Minibinder swaps against a cyanobacterial addiction module antidote protein

Target sequence: MSKKLRNHDEVVFEQLLNPEMAKAYLDVALEEYEQDGDLGFFLEALRNVVEARSGMTSLAEKTGLNRQNLYRVLSPEGNPELRTISLILHHLGYRLSVQPIQS

Starting binder, 81 residues: HLPDLSGLSVKEIQEELEKFAERMGMDAVAIHRAFAIASRRETREEYLEVAKEELREVDPDFNEEMEEFLENYVEALAEAN

A model of the two together, with the target as the first chain:
């Protein structure tokens, strides 16, 4: 049984099973990071997508990274290397790319 | 005259969203973005309202039938859990 707030979190979580929704979710998180510099929010969004689709244990096994270290680097206080972000995105079926800035 | 989403799996509910968007001429990318923007709200009511506001801003033809579908969509996802 879910509480009202838990039901909302479950709705968002279930949508992340859809790769197109997960992409939109990460894109929005990155846009917000560009606006306010809140890296922690983006890292939590990335963790949420990993948790919804494969789980942190599977990520650790596939990337060869320590599971405890993954939780630490994807925390709001984390500062993962770009290589780590790239590995996680590849695990999820995404890749890094650049977009021109629109003025 | 909306599709009945009761009893469907999460996957089937998401497929119904794609079919509805195609039928109504809505951009599915815009729908996903609207819900992504709304995802930070704390309640299901706020989540739905923000998503509708985002879609009204980008789709001048956004209408009551589309709003009703999105309400049913969010409810169905919550019940599928």
């Amino acid at each position: 049984m879910s509480k009202k707030l838990r039901n909302h979190d479950e709705v968002v979580f279930e949508q992340l099973l859809n790769p197109e929704m997960a992409k939109a979710y990460l894109d929005v998180a990155l846009e917000e990071y560009e606006q306010d510099g809140d890296l922690g929010f983006f890292l939590e969004a990335l963790r949420n997508v990993v948790e919804a689709r494969s789980g942190m244990t599977s990520l650790a096994e596939k990337t060869g990274l320590n599971r405890q270290n993954l939780y630490r680097v994807l925390s709001p206080e984390g500062n993962p290397e770009l290589r780590t972000i790239s590995l996680i995105l590849h695990h999820l079926g995404y890749r890094l790319s650049v977009q021109p800035i629109q003025s | 005259h909306l599709p009945d989403l009761s009893g469907l799996s999460v996957k089937e509910i998401q497929e119904e969203l794609e079919k509805f968007a195609e039928r109504m001429g809505m951009d599915a990318v815009a729908i996903h973005r609207a819900f992504a923007i709304a995802s930070r709200r704390e309640t299901r009511e706020e989540y739905l309202e923000v998503a509708k506001e985002e879609l009204r801003e980008v789709d001048p033809d956004f209408n009551e039938e589309m709003e009703e579908f999105l309400e049913n969509y969010v409810e169905a996802l919550a019940e599928a859990n």

The site lay in the target's N-terminal half, where helices presented nonpolar surface (V11, M21, A24, V28, F41), polar groups (H8, Q15) and acids (E31, E32). The starting binder met it mainly with helix 2 and the following loop, helped by helices 1, 3 and 4. All structures and binding outcomes here were computed, and none was measured.

In step 1, A36->L with R40->E was likely a large setback for binding. No reliable complex was predicted. Binder A36, in helix 2, had rested against target A24 and V28, while loop residue R40 had formed a salt bridge with target E32 and leaned on target F41. Leucine may have crowded the helix contact, and glutamate would turn attraction into repulsion, but either could have been responsible.

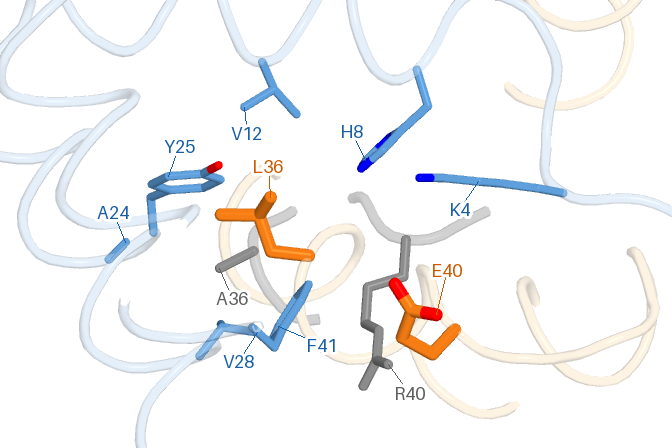
A36->L and R40->E near target A24, V28 and F41, with old side chains gray, new ones orange and target residues blue. In every panel, a dashed line is a polar contact in that particular model; the text goes by what most predictions agree on, which may be fewer bonds.

In step 2, R44->K gave a predicted affinity similar to that of the best design so far, and was not kept. This helix 3 side chain went from grazing target H8 to grazing target K4. Exchanging one long positive side chain for another at the fringe apparently mattered little.

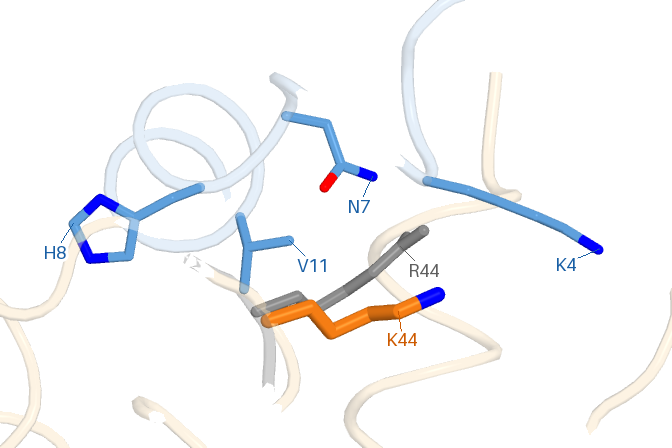
R44->K with target K4 and H8.

In step 3, Y73->S was predicted to make the binder a far looser partner. Binder Y73, in helix 4, had hydrogen-bonded to target Q15, and without it the binder found no dependable placement. Serine keeps a hydroxyl but lacks the ring's reach and bulk, so the hydroxyl alone seemed insufficient.

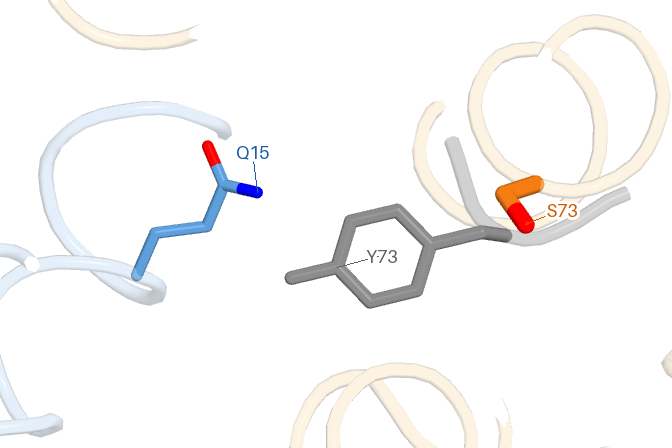
Y73->S with target Q15.

In step 4, S39->Y with Y47->H made the modelled binder stick much less tightly. Binder S39, in helix 2, had nestled against target V12 and Y25, and Y47, in helix 3, had touched target H8 and V12 and hydrogen-bonded to target Q15. The variant's position was uncertain. A ring may not have fitted serine's space, or histidine may have fallen short of the glutamine.

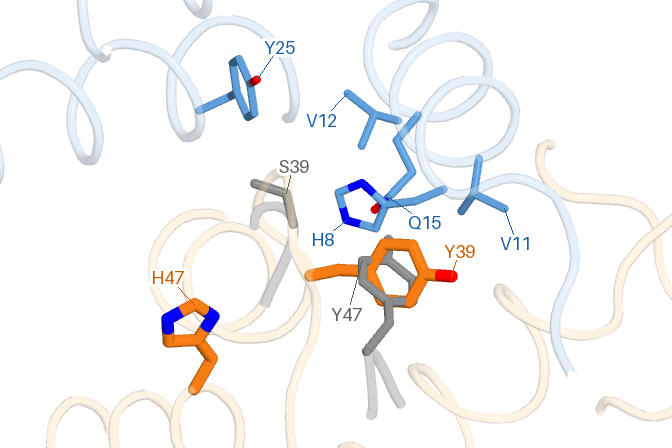
S39->Y and Y47->H with target H8, V12, Q15 and Y25.

In step 5, the binder with Q14->D was predicted to outbind the best design so far, and replaced it. In helix 1, glutamine had brushed target E14, Q15 and N18, whereas the shorter aspartate brushed only N18. Elsewhere, the backbone of binder S39 gained a hydrogen bond to target H8. The binder may have settled better, though the swap's own contacts did not explain the gain.

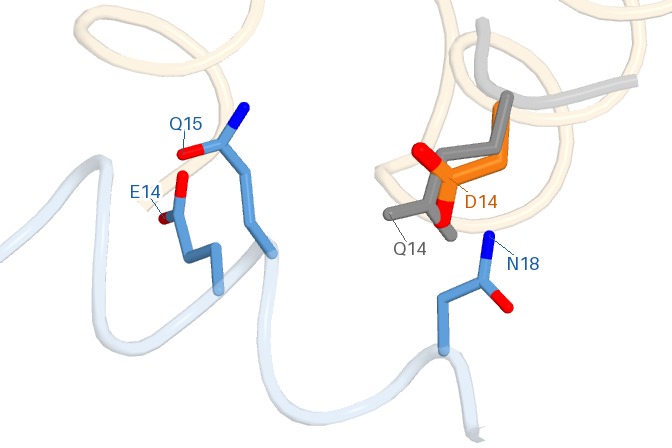
Q14->D with target E14, Q15 and N18.

In step 6, E45->R left computed target engagement about the same and was dropped. The helix 3 glutamate had touched and hydrogen-bonded to target S2, while arginine found no lasting partner. Binder R44 and Y47 picked up contacts with target N7 and Q15, and binder E18 no longer sat near the like-charged target E20. These changes may have offset the loss, or the S2 bond was worth little.

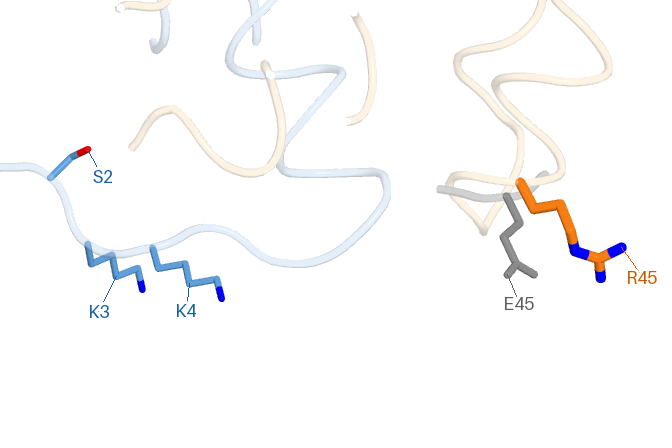
E45->R with target S2, K3 and K4.

In step 7, Y73->G was likely a severe setback for binding. Glycine removed the side chain that had reached target Q15, and no credible complex emerged. It also destabilizes helices, but the similar result with serine pointed to the missing tyrosine as the shared cause.

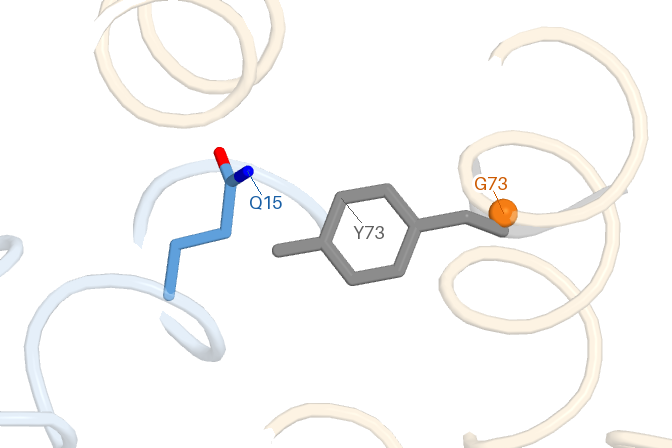
Y73->G laid onto the earlier design's pose, with target Q15.

In step 8, A36->E with Y47->I had a far lower predicted affinity than the best design so far. The binding arrangement could not be trusted. Glutamate would put a charge against the nonpolar target A24 and V28, and isoleucine could not keep tyrosine's hydrogen bond to target Q15. Their separate costs were unknown.

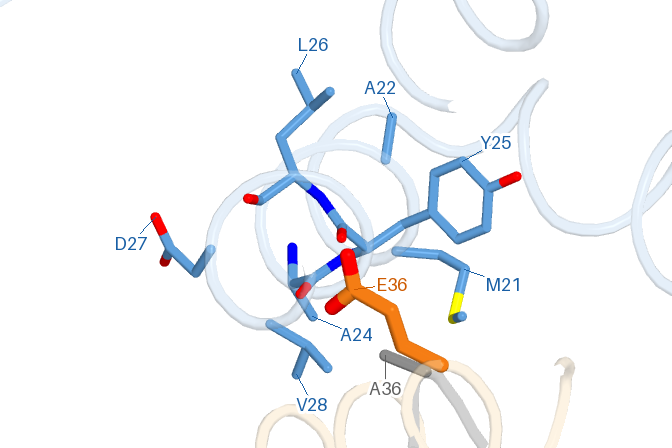
A36->E laid onto the earlier design's pose, with target A24, Y25 and V28.

In step 9, V10->I with A36->V was expected to give the target a much looser partner. Binder V10, in helix 1, had lain against target E14, and A36 against target A24 and V28. Both swaps were small and nonpolar, yet no convincing complex remained. Valine's branch may have been too bulky between the helices, although isoleucine could not be ruled out.

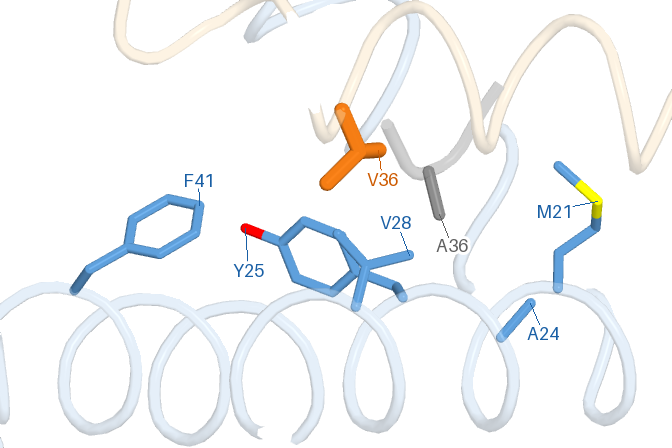
A36->V with target A24, Y25 and V28.

In step 10, A36->F with E42->H made the binder stick less tightly in the prediction. Phenylalanine met target Y25 and V28 in place of A24 and V28, and loop position 42 lost its faint contact with target N7 and H8. The binder shifted: its D14 gained a hydrogen bond to target Q15, but its S39 lost the backbone bond to target H8 and contact with target Y25. The ring was perhaps accommodated at its neighbor's expense.

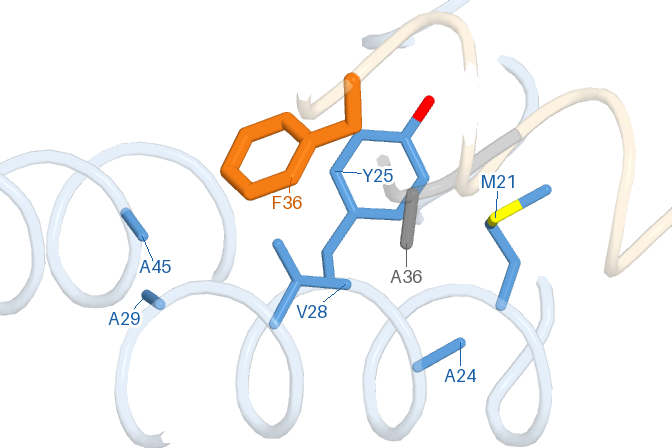
A36->F with target A24, Y25 and V28.

In step 11, the binder with F35->R and R40->Y was predicted to fall far below the best design so far. It had no well-defined placement. Binder F35, in helix 2, had covered target M21, a nonpolar partner less suited to arginine. Tyrosine at 40 might still touch target F41 but could not form the salt bridge to target E32.

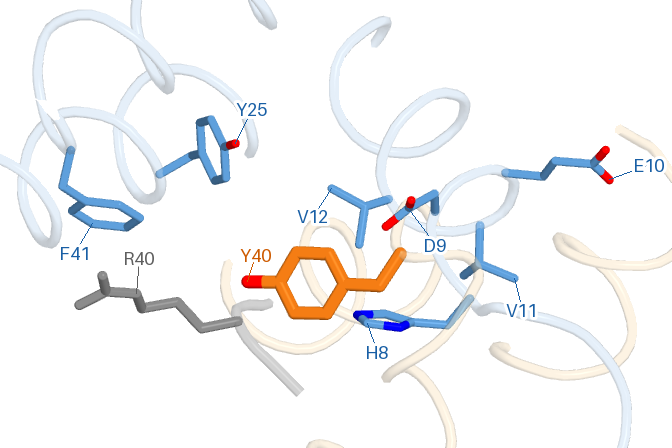
R40->Y laid onto the earlier design's pose, with target H8, Y25 and F41.

In step 12, R40->N with A80->K sharply reduced computed engagement. Again the complex was unresolved. Asparagine lacked the charge and length that had served target E32 and F41, while binder A80, in the terminal loop, had only skimmed target E14. Losing arginine seemed the likelier cause, but it was not tested alone.

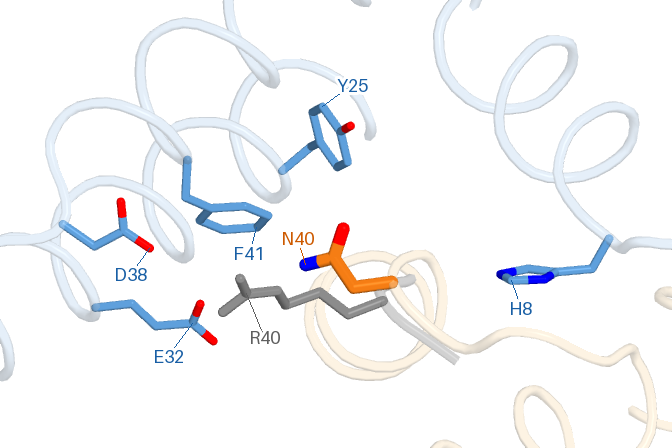
R40->N laid onto the earlier design's pose, with target E32, D38 and F41.

In step 13, H32->Y with I37->K was likely an improvement in binding, and both helix 2 swaps were kept. Tyrosine retained histidine's contacts with target E20 and M21 and added a hydrogen bond to target N18, plausibly through its longer reach. Lysine lay on target V28 as isoleucine had, presumably using its hydrocarbon stem. Binder R44 and L77 gained hydrogen bonds to target R6, binder Y47 rested on target Q15, and binder E18 no longer sat near target E20. Neither swap could be credited alone.

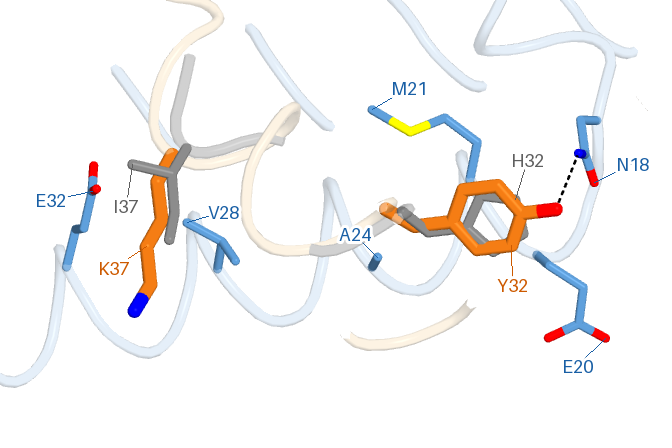
H32->Y and I37->K with target N18, E20, M21 and V28.

In step 14, Y32->Q with L77->I had much lower predicted affinity. Glutamine touched target M21 and A24 but gave up target N18 and E20. In helix 4, isoleucine kept target V11 but lost leucine's contact with target Q15 and the backbone bond to target R6. The binder moved, and its F35 and S39 lost their holds on target M21, H8 and Y25. New contacts from binder V29 to target E20 and binder R40 to target D36 evidently did not compensate.

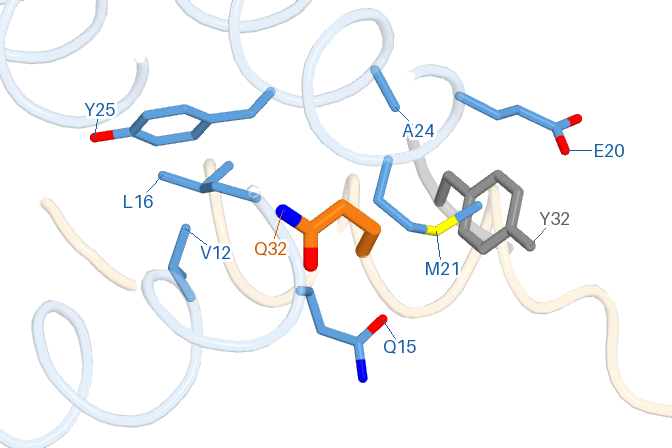
Y32->Q with target E20, M21 and A24.

In step 15, R41->Y with T43->D was predicted to make a tighter partner, which became the best design so far. Loop position 41 kept its backbone hydrogen bond to target H8, while position 43 lost its slight touch there. Binder E42 settled against H8, despite nearing the acidic target D9, and binder F35 and R44 lost some packing. The contacts offered no clear explanation, though the loop may have adopted a better shape.

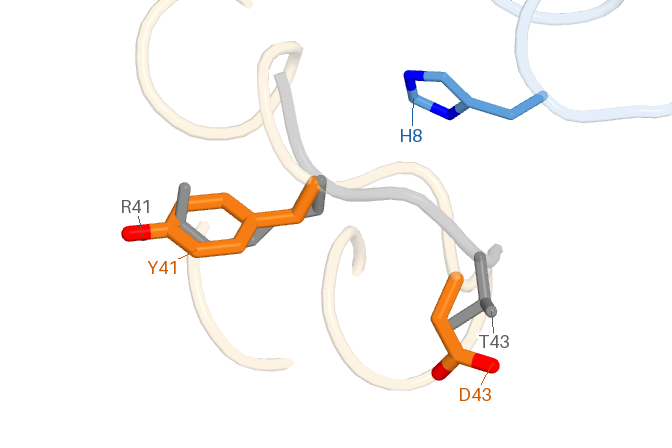
R41->Y and T43->D with target H8.

In step 16, F35->A with A80->K made the modelled binder stick far less tightly. No trustworthy complex was obtained. Binder F35 by then only grazed target Q15 and M21, but its ring may have supported the binder's fold. The backbone of binder A80 had bonded to target R6, where lysine would bring a like charge close.

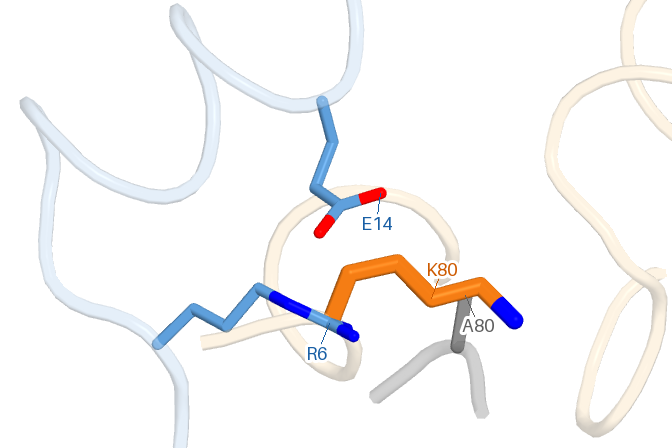
A80->K laid onto the earlier design's pose, with target R6 and E14.

In step 17, the binder with A51->V roughly matched the best design so far in predicted binding, and was not adopted. Neither residue at this helix 3 position made steady target contact. Binder F35 regained target M21 while binder Y73 lost its bond to target Q15, hinting that this tyrosine's value went beyond that bond.

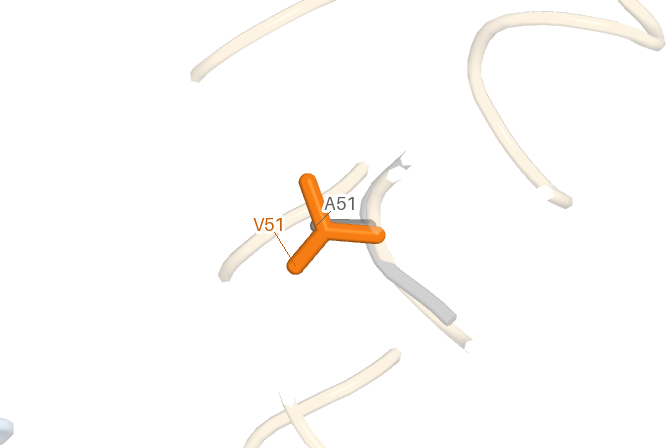
A51->V, with no target residue close enough to be drawn.

The best design overall came from step 15 and carried Q14->D, H32->Y, I37->K, R41->Y and T43->D. Its interface was confidently modelled, and its predicted binding was far better than the starting binder's.

Final sequence: HLPDLSGLSVKEIDEELEKFAERMGMDAVAIYRAFAKASRYEDREEYLEVAKEELREVDPDFNEEMEEFLENYVEALAEAN

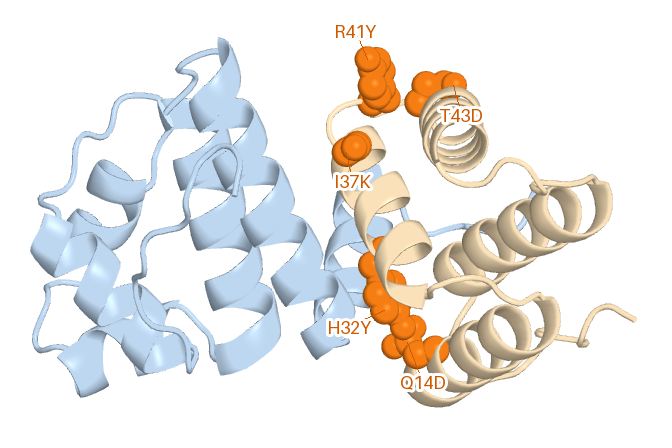
The final complex, with the target pale blue, the binder pale orange and side chains that differ from the start as orange spheres.

The predictions favored a close-fitting helix 2 on this target. That meant alanine at binder 36 against target Y25 and V28, tyrosine at 32 spanning target N18, E20 and M21, and a hydrocarbon stem at 37 over target V28. Arginines at binder 33 and 40 complemented the acids, with R33 meeting target E31 and R40 meeting target E32, D36 and D38. Binder Y47, Y73 and L77 surrounded target Q15, while backbone groups at binder 39 and 41 held target H8, and those at 77, 78 and 80 held target R6.

The clearest thing to avoid was a small residue in place of binder Y73, since those swaps were tested alone. Evidence from paired swaps also argued against enlarging binder 36 or 39, replacing F35, R40, Y47 or L77, and putting lysine at 80. Binder positions 44, 45 and 51 tolerated the swaps tried without a predicted gain.